Designing a nanobody against an L7Ae family protein

The nanobody covers a surface of helices, strands and loops on a ribosomal protein of the L7Ae family from Candidatus Cloacimonadota, where hydrophobic patches lie among charged side chains. All structures and binding effects here come from computation, with none measured.

Target sequence: MNPKILTLMQFARKAGKLVSGFNACERAIDKKDIFLLILALDSSERTREKMKKMAANSGISTSVIETGSQAEISSALGLPLTGVFGIKDKNFAGKIMEYWLSDTERRRH

Starting nanobody: EVQLVESGGGLVQTGDSLRLSCAASGSGFRSLALAWFRQAPGKQRELVARVIVADMTQYADFAKVRFTISRDTAKQTVYLQMSSLRPEDTAVYYCAVYYGSSTYWGQGTQVTVSS

A model of the two together, with the target as the first chain:
Amino acid sequence: MNPKILTLMQFARKAGKLVSGFNACERAIDKKDIFLLILALDSSERTREKMKKMAANSGISTSVIETGSQAEISSALGLPLTGVFGIKDKNFAGKIMEYWLSDTERRRH
Amino acid sequence: EVQLVESGGGLVQTGDSLRLSCAASGSGFRSLALAWFRQAPGKQRELVARVIVADMTQYADFAKVRFTISRDTAKQTVYLQMSSLRPEDTAVYYCAVYYGSSTYWGQGTQVTVSS
């Protein structure tokens, strides 16, 4: 996982702009508060597909990326183990997305 | 599965405008990150513009003033409006869509700008 993404998630949490866990993210999506969902790659396929469907149906431009592991992300944030995270601020979400897109584009090999 | 079809390229004169289009198939178009890239002969593919979260946009330095990326969710289409075209803008222009952990690319559309 890109350490710059982890660092930005830590800053988002400190600013009160990160939600974690399936139920909290579900509620935040319903309120149109989530600009970016981050799903751990070792989250169940059922969980990942459900969150992607919710983002697609949110009525706003909620983006979804899949990266990292539950342990890696939860430990870095000082949170109980979970695979679902939401970013409530468009500037944090945009910067995270920049790093993720840059990495994904380089992985064409 | 995501399929992309670019159109709108062609041969134009220096100073002209063109609008490139990319039709995307699939659900969830509003939640996708979208981009235009270009590749001139003998050069590496380079970013032109992106639409990312919350319709935030990013532009390469050469595109900031002359090009505008936009999308029409109802038509599932992303656009690149190009103005004040120059011979150095001659390239194949590619649409890209980011979905899951993958990037999907169109086949490209040729833009040729004559002196």

Residues are numbered sequentially along each chain, without an antibody numbering scheme. Substitutions are always in the nanobody, and target residues are marked as such. Each mutant is made from the best design so far and replaces it only if predicted to bind better.

1. Problem: M56 in CDR2 rests against target K90 and G94. How does M56L bind compared with the starting design? Solution: It is predicted to bind about equally, so methionine stays. Leucine keeps the K90 contact and loses G94, while nanobody I52 gains a backbone hydrogen bond to target S63. Either hydrophobic side chain seems adequate here.

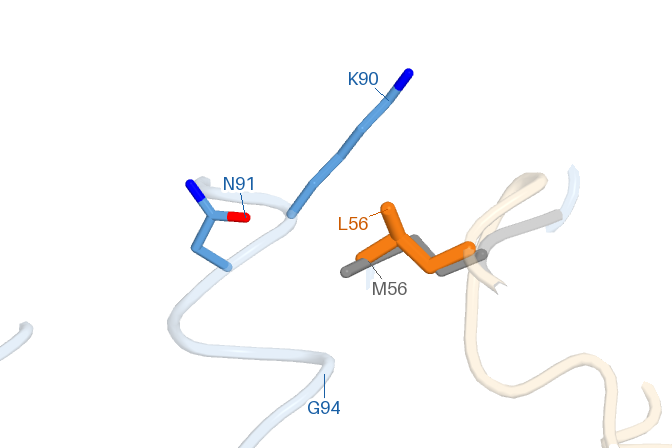
M56L beside target K90, N91 and G94, with the old side chain gray, the new one orange and target residues blue. The close-ups each come from a single predicted structure, whose polar contacts are dashed; the text counts only contacts that most of the models share.

2. Problem: R30 in CDR1 lies against target I60 and S61. In CDR3, Y98 contacts target L101 and hydrogen-bonds to E105, while G100 grazes target E66 and W100. Does R30N+Y98G+G100A undermine the starting design? Solution: No, it improves predicted binding, and all three substitutions are carried forward. N30 makes a backbone hydrogen bond to target S61, G98 makes little contact, and A100 pairs its backbone with target V64 and E66. Nanobody S31, Y99 and T103 gain contacts with target T62, V64 and T104, respectively. Removing tyrosine may let CDR3 settle along the target strand, though this mutant cannot apportion the credit.

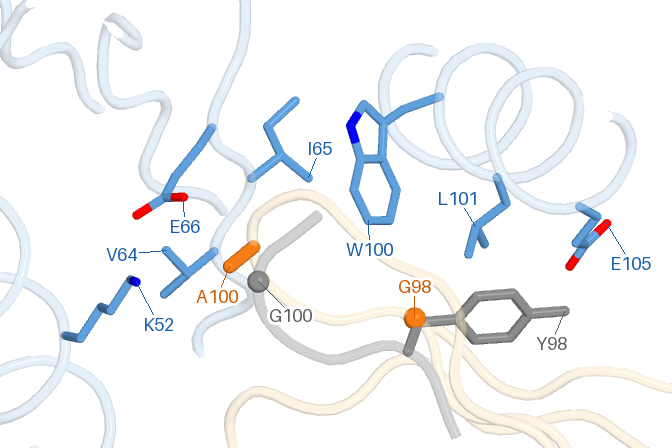
G100A and Y98G near target V64, E66, L101 and E105.

3. Problem: N30 and S31 hydrogen-bond to target S61 and T62, and A100 pairs with target V64 and E66. Is it correct that N30R+S31N+A100G outperforms the best design so far? Solution: No, it is predicted to underperform. N31 hydrogen-bonds to target A55, T62 and S63, but R30 loses its bond and G100 pairs only with E66. Nanobody Y99 leaves target K52 and V64. A looser CDR3 may outweigh the new CDR1 contacts.

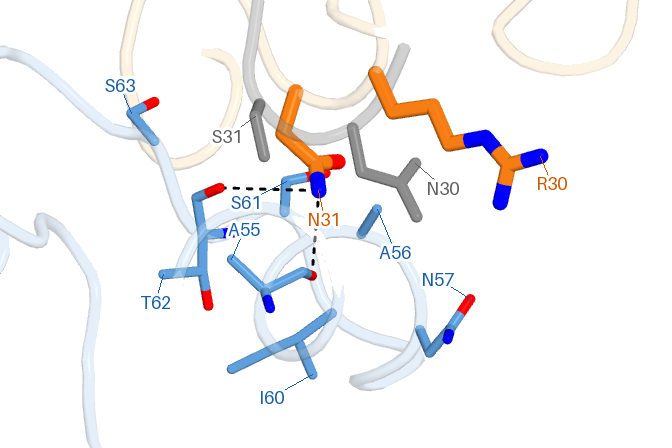
S31N and N30R near target A55, A56, S61, T62 and S63.

4. Problem: N30 bonds to target S61, R50 in CDR2 touches target L101 and forms a salt bridge with E105, and T103 in CDR3 hydrogen-bonds to target T104. Would ordering N30R+R50N+T103V give a better binder? Solution: No, a worse one is expected. The nanobody shifts and all three polar links disappear, while V103 meets target W100 and R106. Neutral asparagine cannot replace the salt bridge, and valine has no hydroxyl, so several losses could contribute.

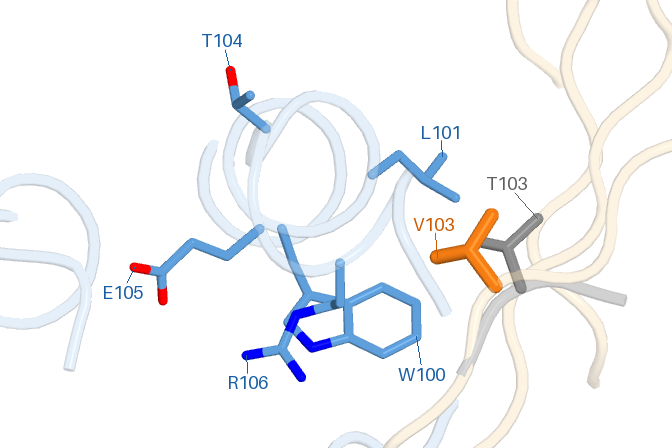
T103V near target W100, T104, E105 and R106.

5. Problem: V53 in CDR2 touches target A93, A100 pairs with target V64 and E66, and S101 in CDR3 makes a backbone hydrogen bond to target R107. How does V53I+A100M+S101N compare with the best design so far? Solution: It is predicted to bind more weakly. I53 reaches further, adding target F35, L36, S63 and M97, but M100 and N101 lose their backbone bonds. The extra hydrophobic contact apparently fails to repay the disruption of CDR3.

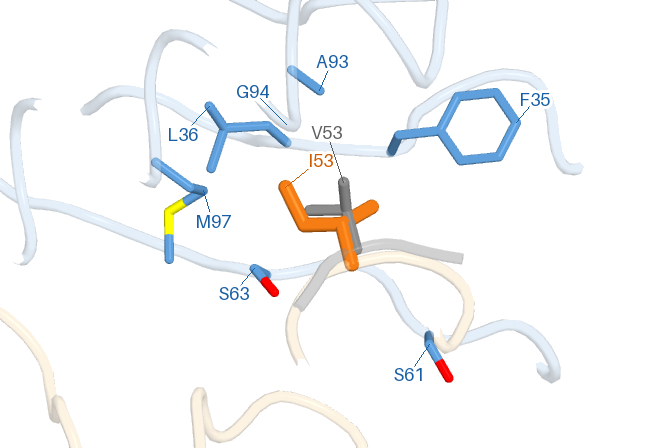
V53I near target F35, L36, S63, A93 and M97.

6. Problem: Y99 in CDR3 lies against target K52 and V64. Does Y99L undermine what the best design so far does well? Solution: Yes, predicted binding falls sharply, and the mutant cannot be placed reliably on the target. Leucine is also hydrophobic, so the loss suggests that tyrosine's flat ring, reach or hydroxyl matters.

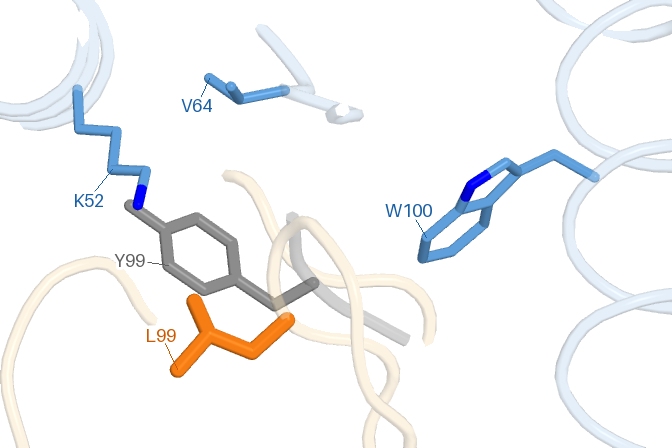
Y99L near target K52, V64 and W100.

7. Problem: N30, S31 and S101 hydrogen-bond to target S61, T62 and R107, respectively. Is it correct that N30R+S31N+S101P outperforms the best design so far? Solution: No, it is predicted to do far worse. Those bonds vanish, although N31 makes a backbone bond to target S63, and nanobody Y99 again leaves target K52 and V64. Proline restricts the backbone and lacks an amide hydrogen, which may explain a steeper fall than in mutant 3, with its identical CDR1.

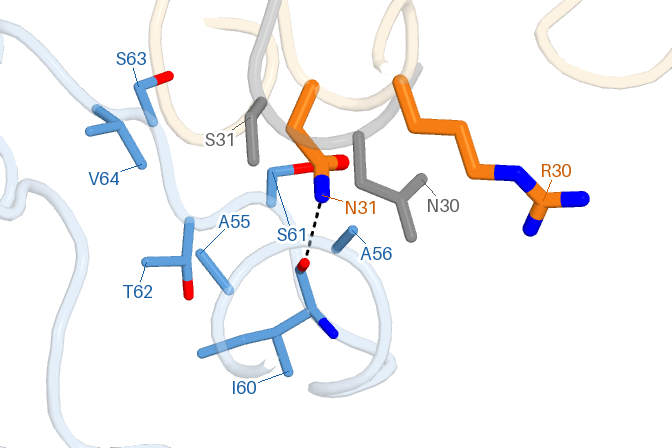
S31N and N30R near target A56, S61, T62 and S63.

8. Problem: G98 only brushes target W100 and L101. Would ordering G98Y give a better binder? Solution: No, the prediction is a worse one. The restored tyrosine contacts target L101, but the nanobody shifts, its S31 losing the bond to target T62 and its A33 leaving L101. Glycine probably helps by leaving room for the rest of the interface to seat.

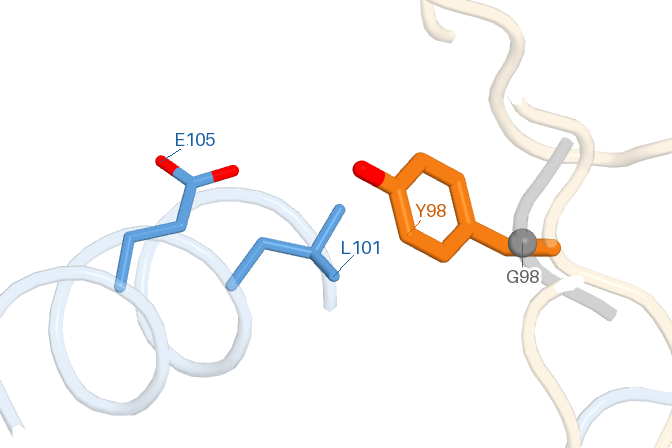
G98Y near target L101 and E105, with the old binder overlaid on the new pose.

9. Problem: S102 in CDR3 makes only glancing contact with target W100. How does S102D compare with the best design so far? Solution: It is predicted to bind far more tightly and is carried forward. D102 forms a salt bridge with target R107, and nanobody T103 gains contact with target E105. The likely reason is that an underused position now offers a negative charge to a nearby arginine.

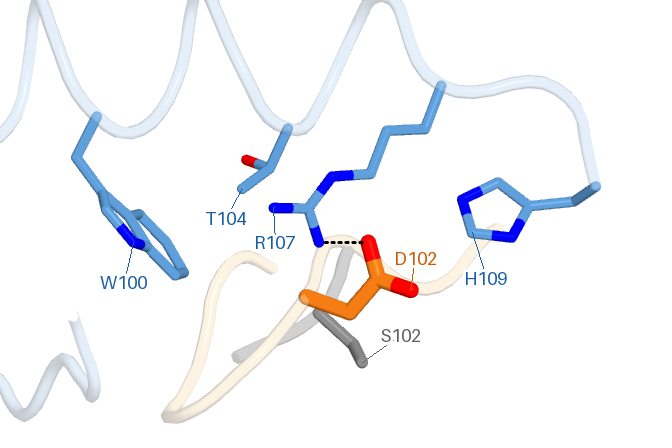
S102D near target W100, T104, R107 and H109.

10. Problem: N30 bonds to target S61, R50 engages target L101 and E105, and I52 in CDR2 sits against target G94. Does N30R+R50K+I52Y undermine the best design so far? Solution: Yes, predicted binding is much weaker, with no dependable placement on the target. Tyrosine may crowd the surface at G94, and lysine may not reproduce arginine's geometry, but no single cause can be assigned.

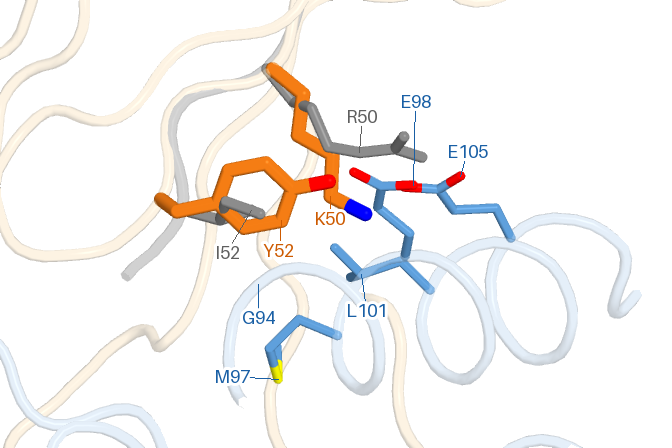
I52Y and R50K near target G94, M97, L101 and E105, with the mutant overlaid on the earlier design's pose.

11. Problem: T103 touches target T104 and E105 and hydrogen-bonds to the former. Is it correct that T103L outperforms the best design so far? Solution: No, it is predicted to fall far short. Leucine touches both residues but loses the hydrogen bond. Nanobody D102 also loses its salt bridge, and Y99 leaves target K52 and V64. Threonine's compact, polar side chain seems to hold the surrounding loop in position.

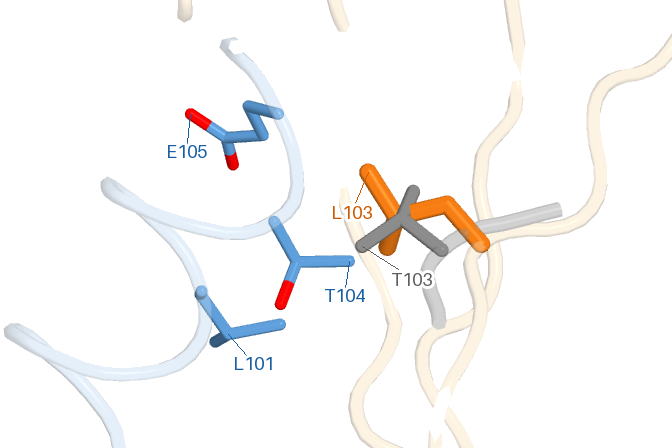
T103L near target L101, T104 and E105.

12. Problem: S101 makes a backbone hydrogen bond to target R107. Would ordering S101K give a better binder? Solution: Yes, a better one is predicted, and K101 is carried forward. It keeps that bond and extends against target L41 and E66. Its long hydrocarbon stem and positive tip plausibly suit this hydrophobic and acidic pair, enough to offset the nearby like charge of target R48.

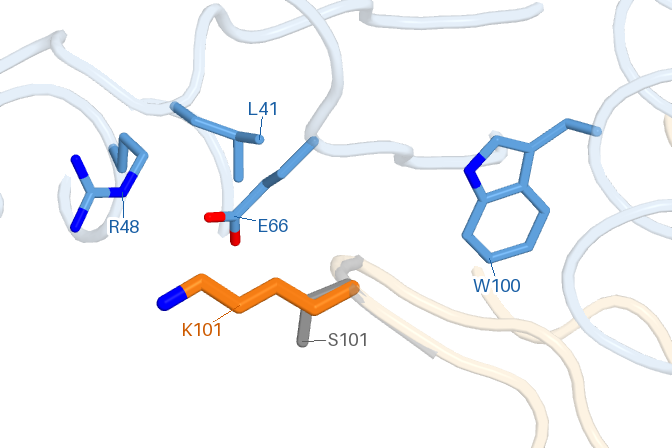
S101K near target L41, R48, E66 and W100.

13. Problem: Y99 touches target V64, A100 pairs with target V64 and E66, and T103 hydrogen-bonds to target T104. How does Y99D+A100G+T103S compare with the best design so far? Solution: It is predicted to bind far more weakly, and its position on the target is uncertain. Putting a charge in place of the ring beside a valine is a plausible cause, but the two smaller residues may also loosen the loop.

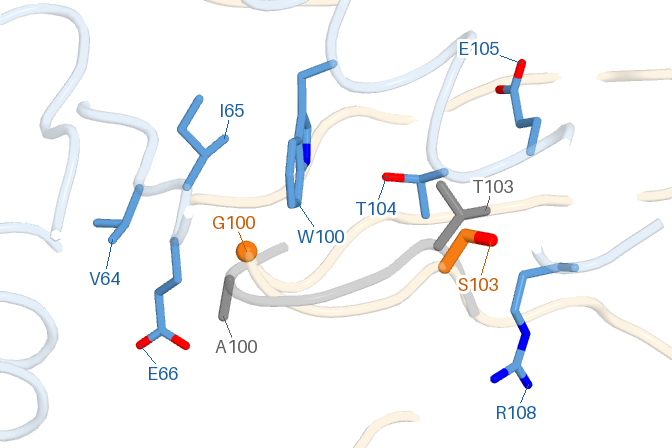
A100G and T103S near target V64, E66, T104 and E105.

14. Problem: S31 hydrogen-bonds to the backbone of target T62. Does S31D undermine the best design so far? Solution: Yes, predicted binding weakens. D31 still touches T62 but bonds instead to the backbone of target A56, and nanobody M56 loses contact with target K90. Unlike at position 102, aspartate finds no positive partner, so its charge may cost more than it returns.

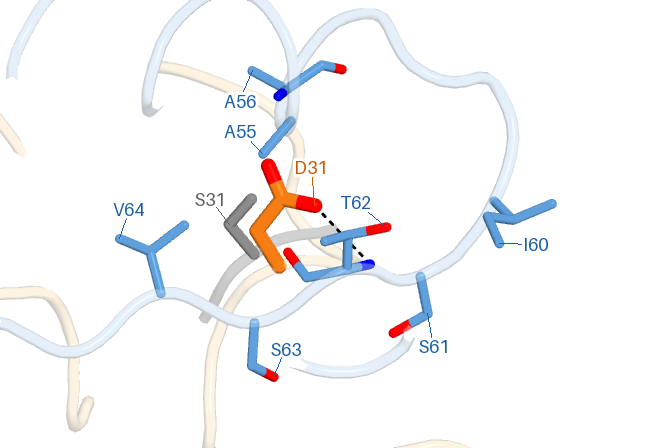
S31D near target A56, S61, T62 and S63.

15. Problem: Y99 rests against target V64. Is it correct that Y99G outperforms the best design so far? Solution: No, it is predicted to do much worse. Glycine hardly reaches the target. Nanobody A100 now touches target V64 but loses its backbone bond there, and K101 leaves target L41. Together with Y99L, this suggests that tyrosine supports the neighbouring CDR3 contacts as well as making its own.

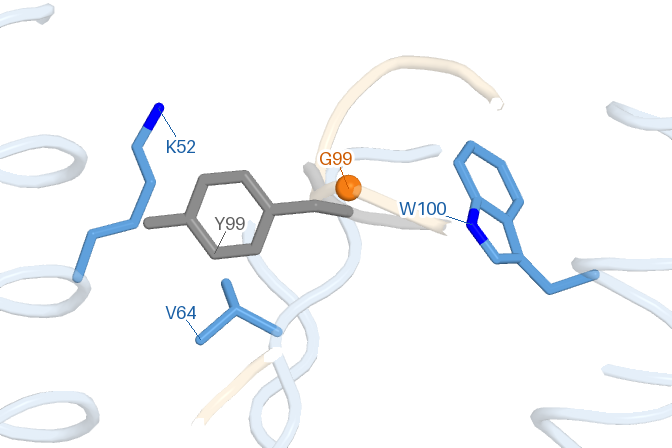
Y99G near target K52, V64 and W100.

16. Problem: Y99 touches target V64, D102 engages target R107 and H109, and T103 bonds to target T104. Would ordering Y99K+D102A+T103F give a better binder? Solution: No, a far worse one is expected. K99 and A102 make only faint contact, F103 lies against target L101, T104 and E105 without a hydrogen bond, and nanobody K101 loses target L41 and R107. Each substitution removes a feature that looked useful earlier, so all may contribute.

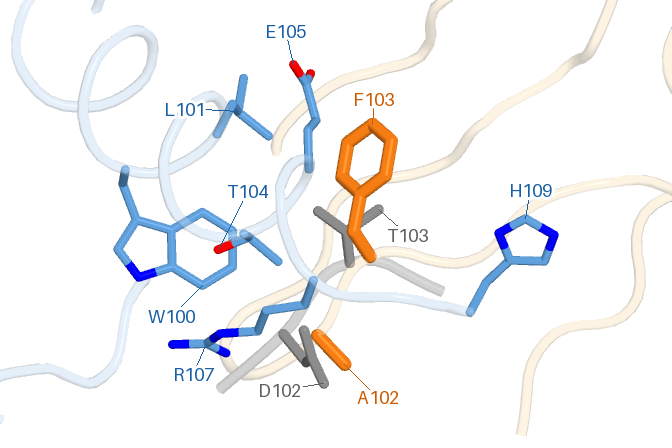
T103F and D102A near target T104, E105, R107 and H109.

The best design overall is mutant 12, which carries R30N+Y98G+G100A+S101K+S102D. It has a confidently modelled interface and is predicted to bind far better than the starting nanobody.

Final nanobody: EVQLVESGGGLVQTGDSLRLSCAASGSGFNSLALAWFRQAPGKQRELVARVIVADMTQYADFAKVRFTISRDTAKQTVYLQMSSLRPEDTAVYYCAVGYAKDTYWGQGTQVTVSS

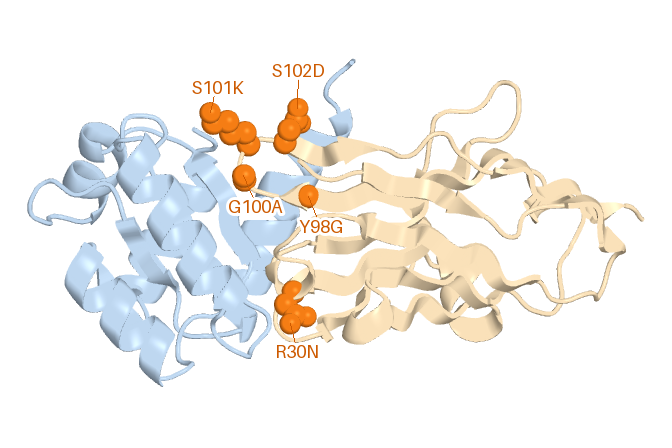
The whole final complex, with the target pale blue, the nanobody pale orange and side chains that differ from the start as orange spheres.

The predictions favor a CDR3 fitted closely to this target. Single substitutions support glycine at 98 to leave room, tyrosine at 99 against target V64, lysine at 101 reaching target L41 and E66, aspartate at 102 facing target R107, and threonine at 103 bonding to target T104. In CDR1, they favor neutral serine over aspartate at 31.

Nanobody N30 bonding to target S61, A100 pairing with the target strand, and R50 bridging to target E105 also look worth keeping, though they were changed only in combinations. Hydrophobic CDR2 residues cover target F35, K90, A93 and G94, with methionine and leucine about equal at 56. The predictions argue against bulk at 98 or 103, replacing the tyrosine at 99, and gaining side-chain contact at the expense of CDR3's backbone hydrogen bonds.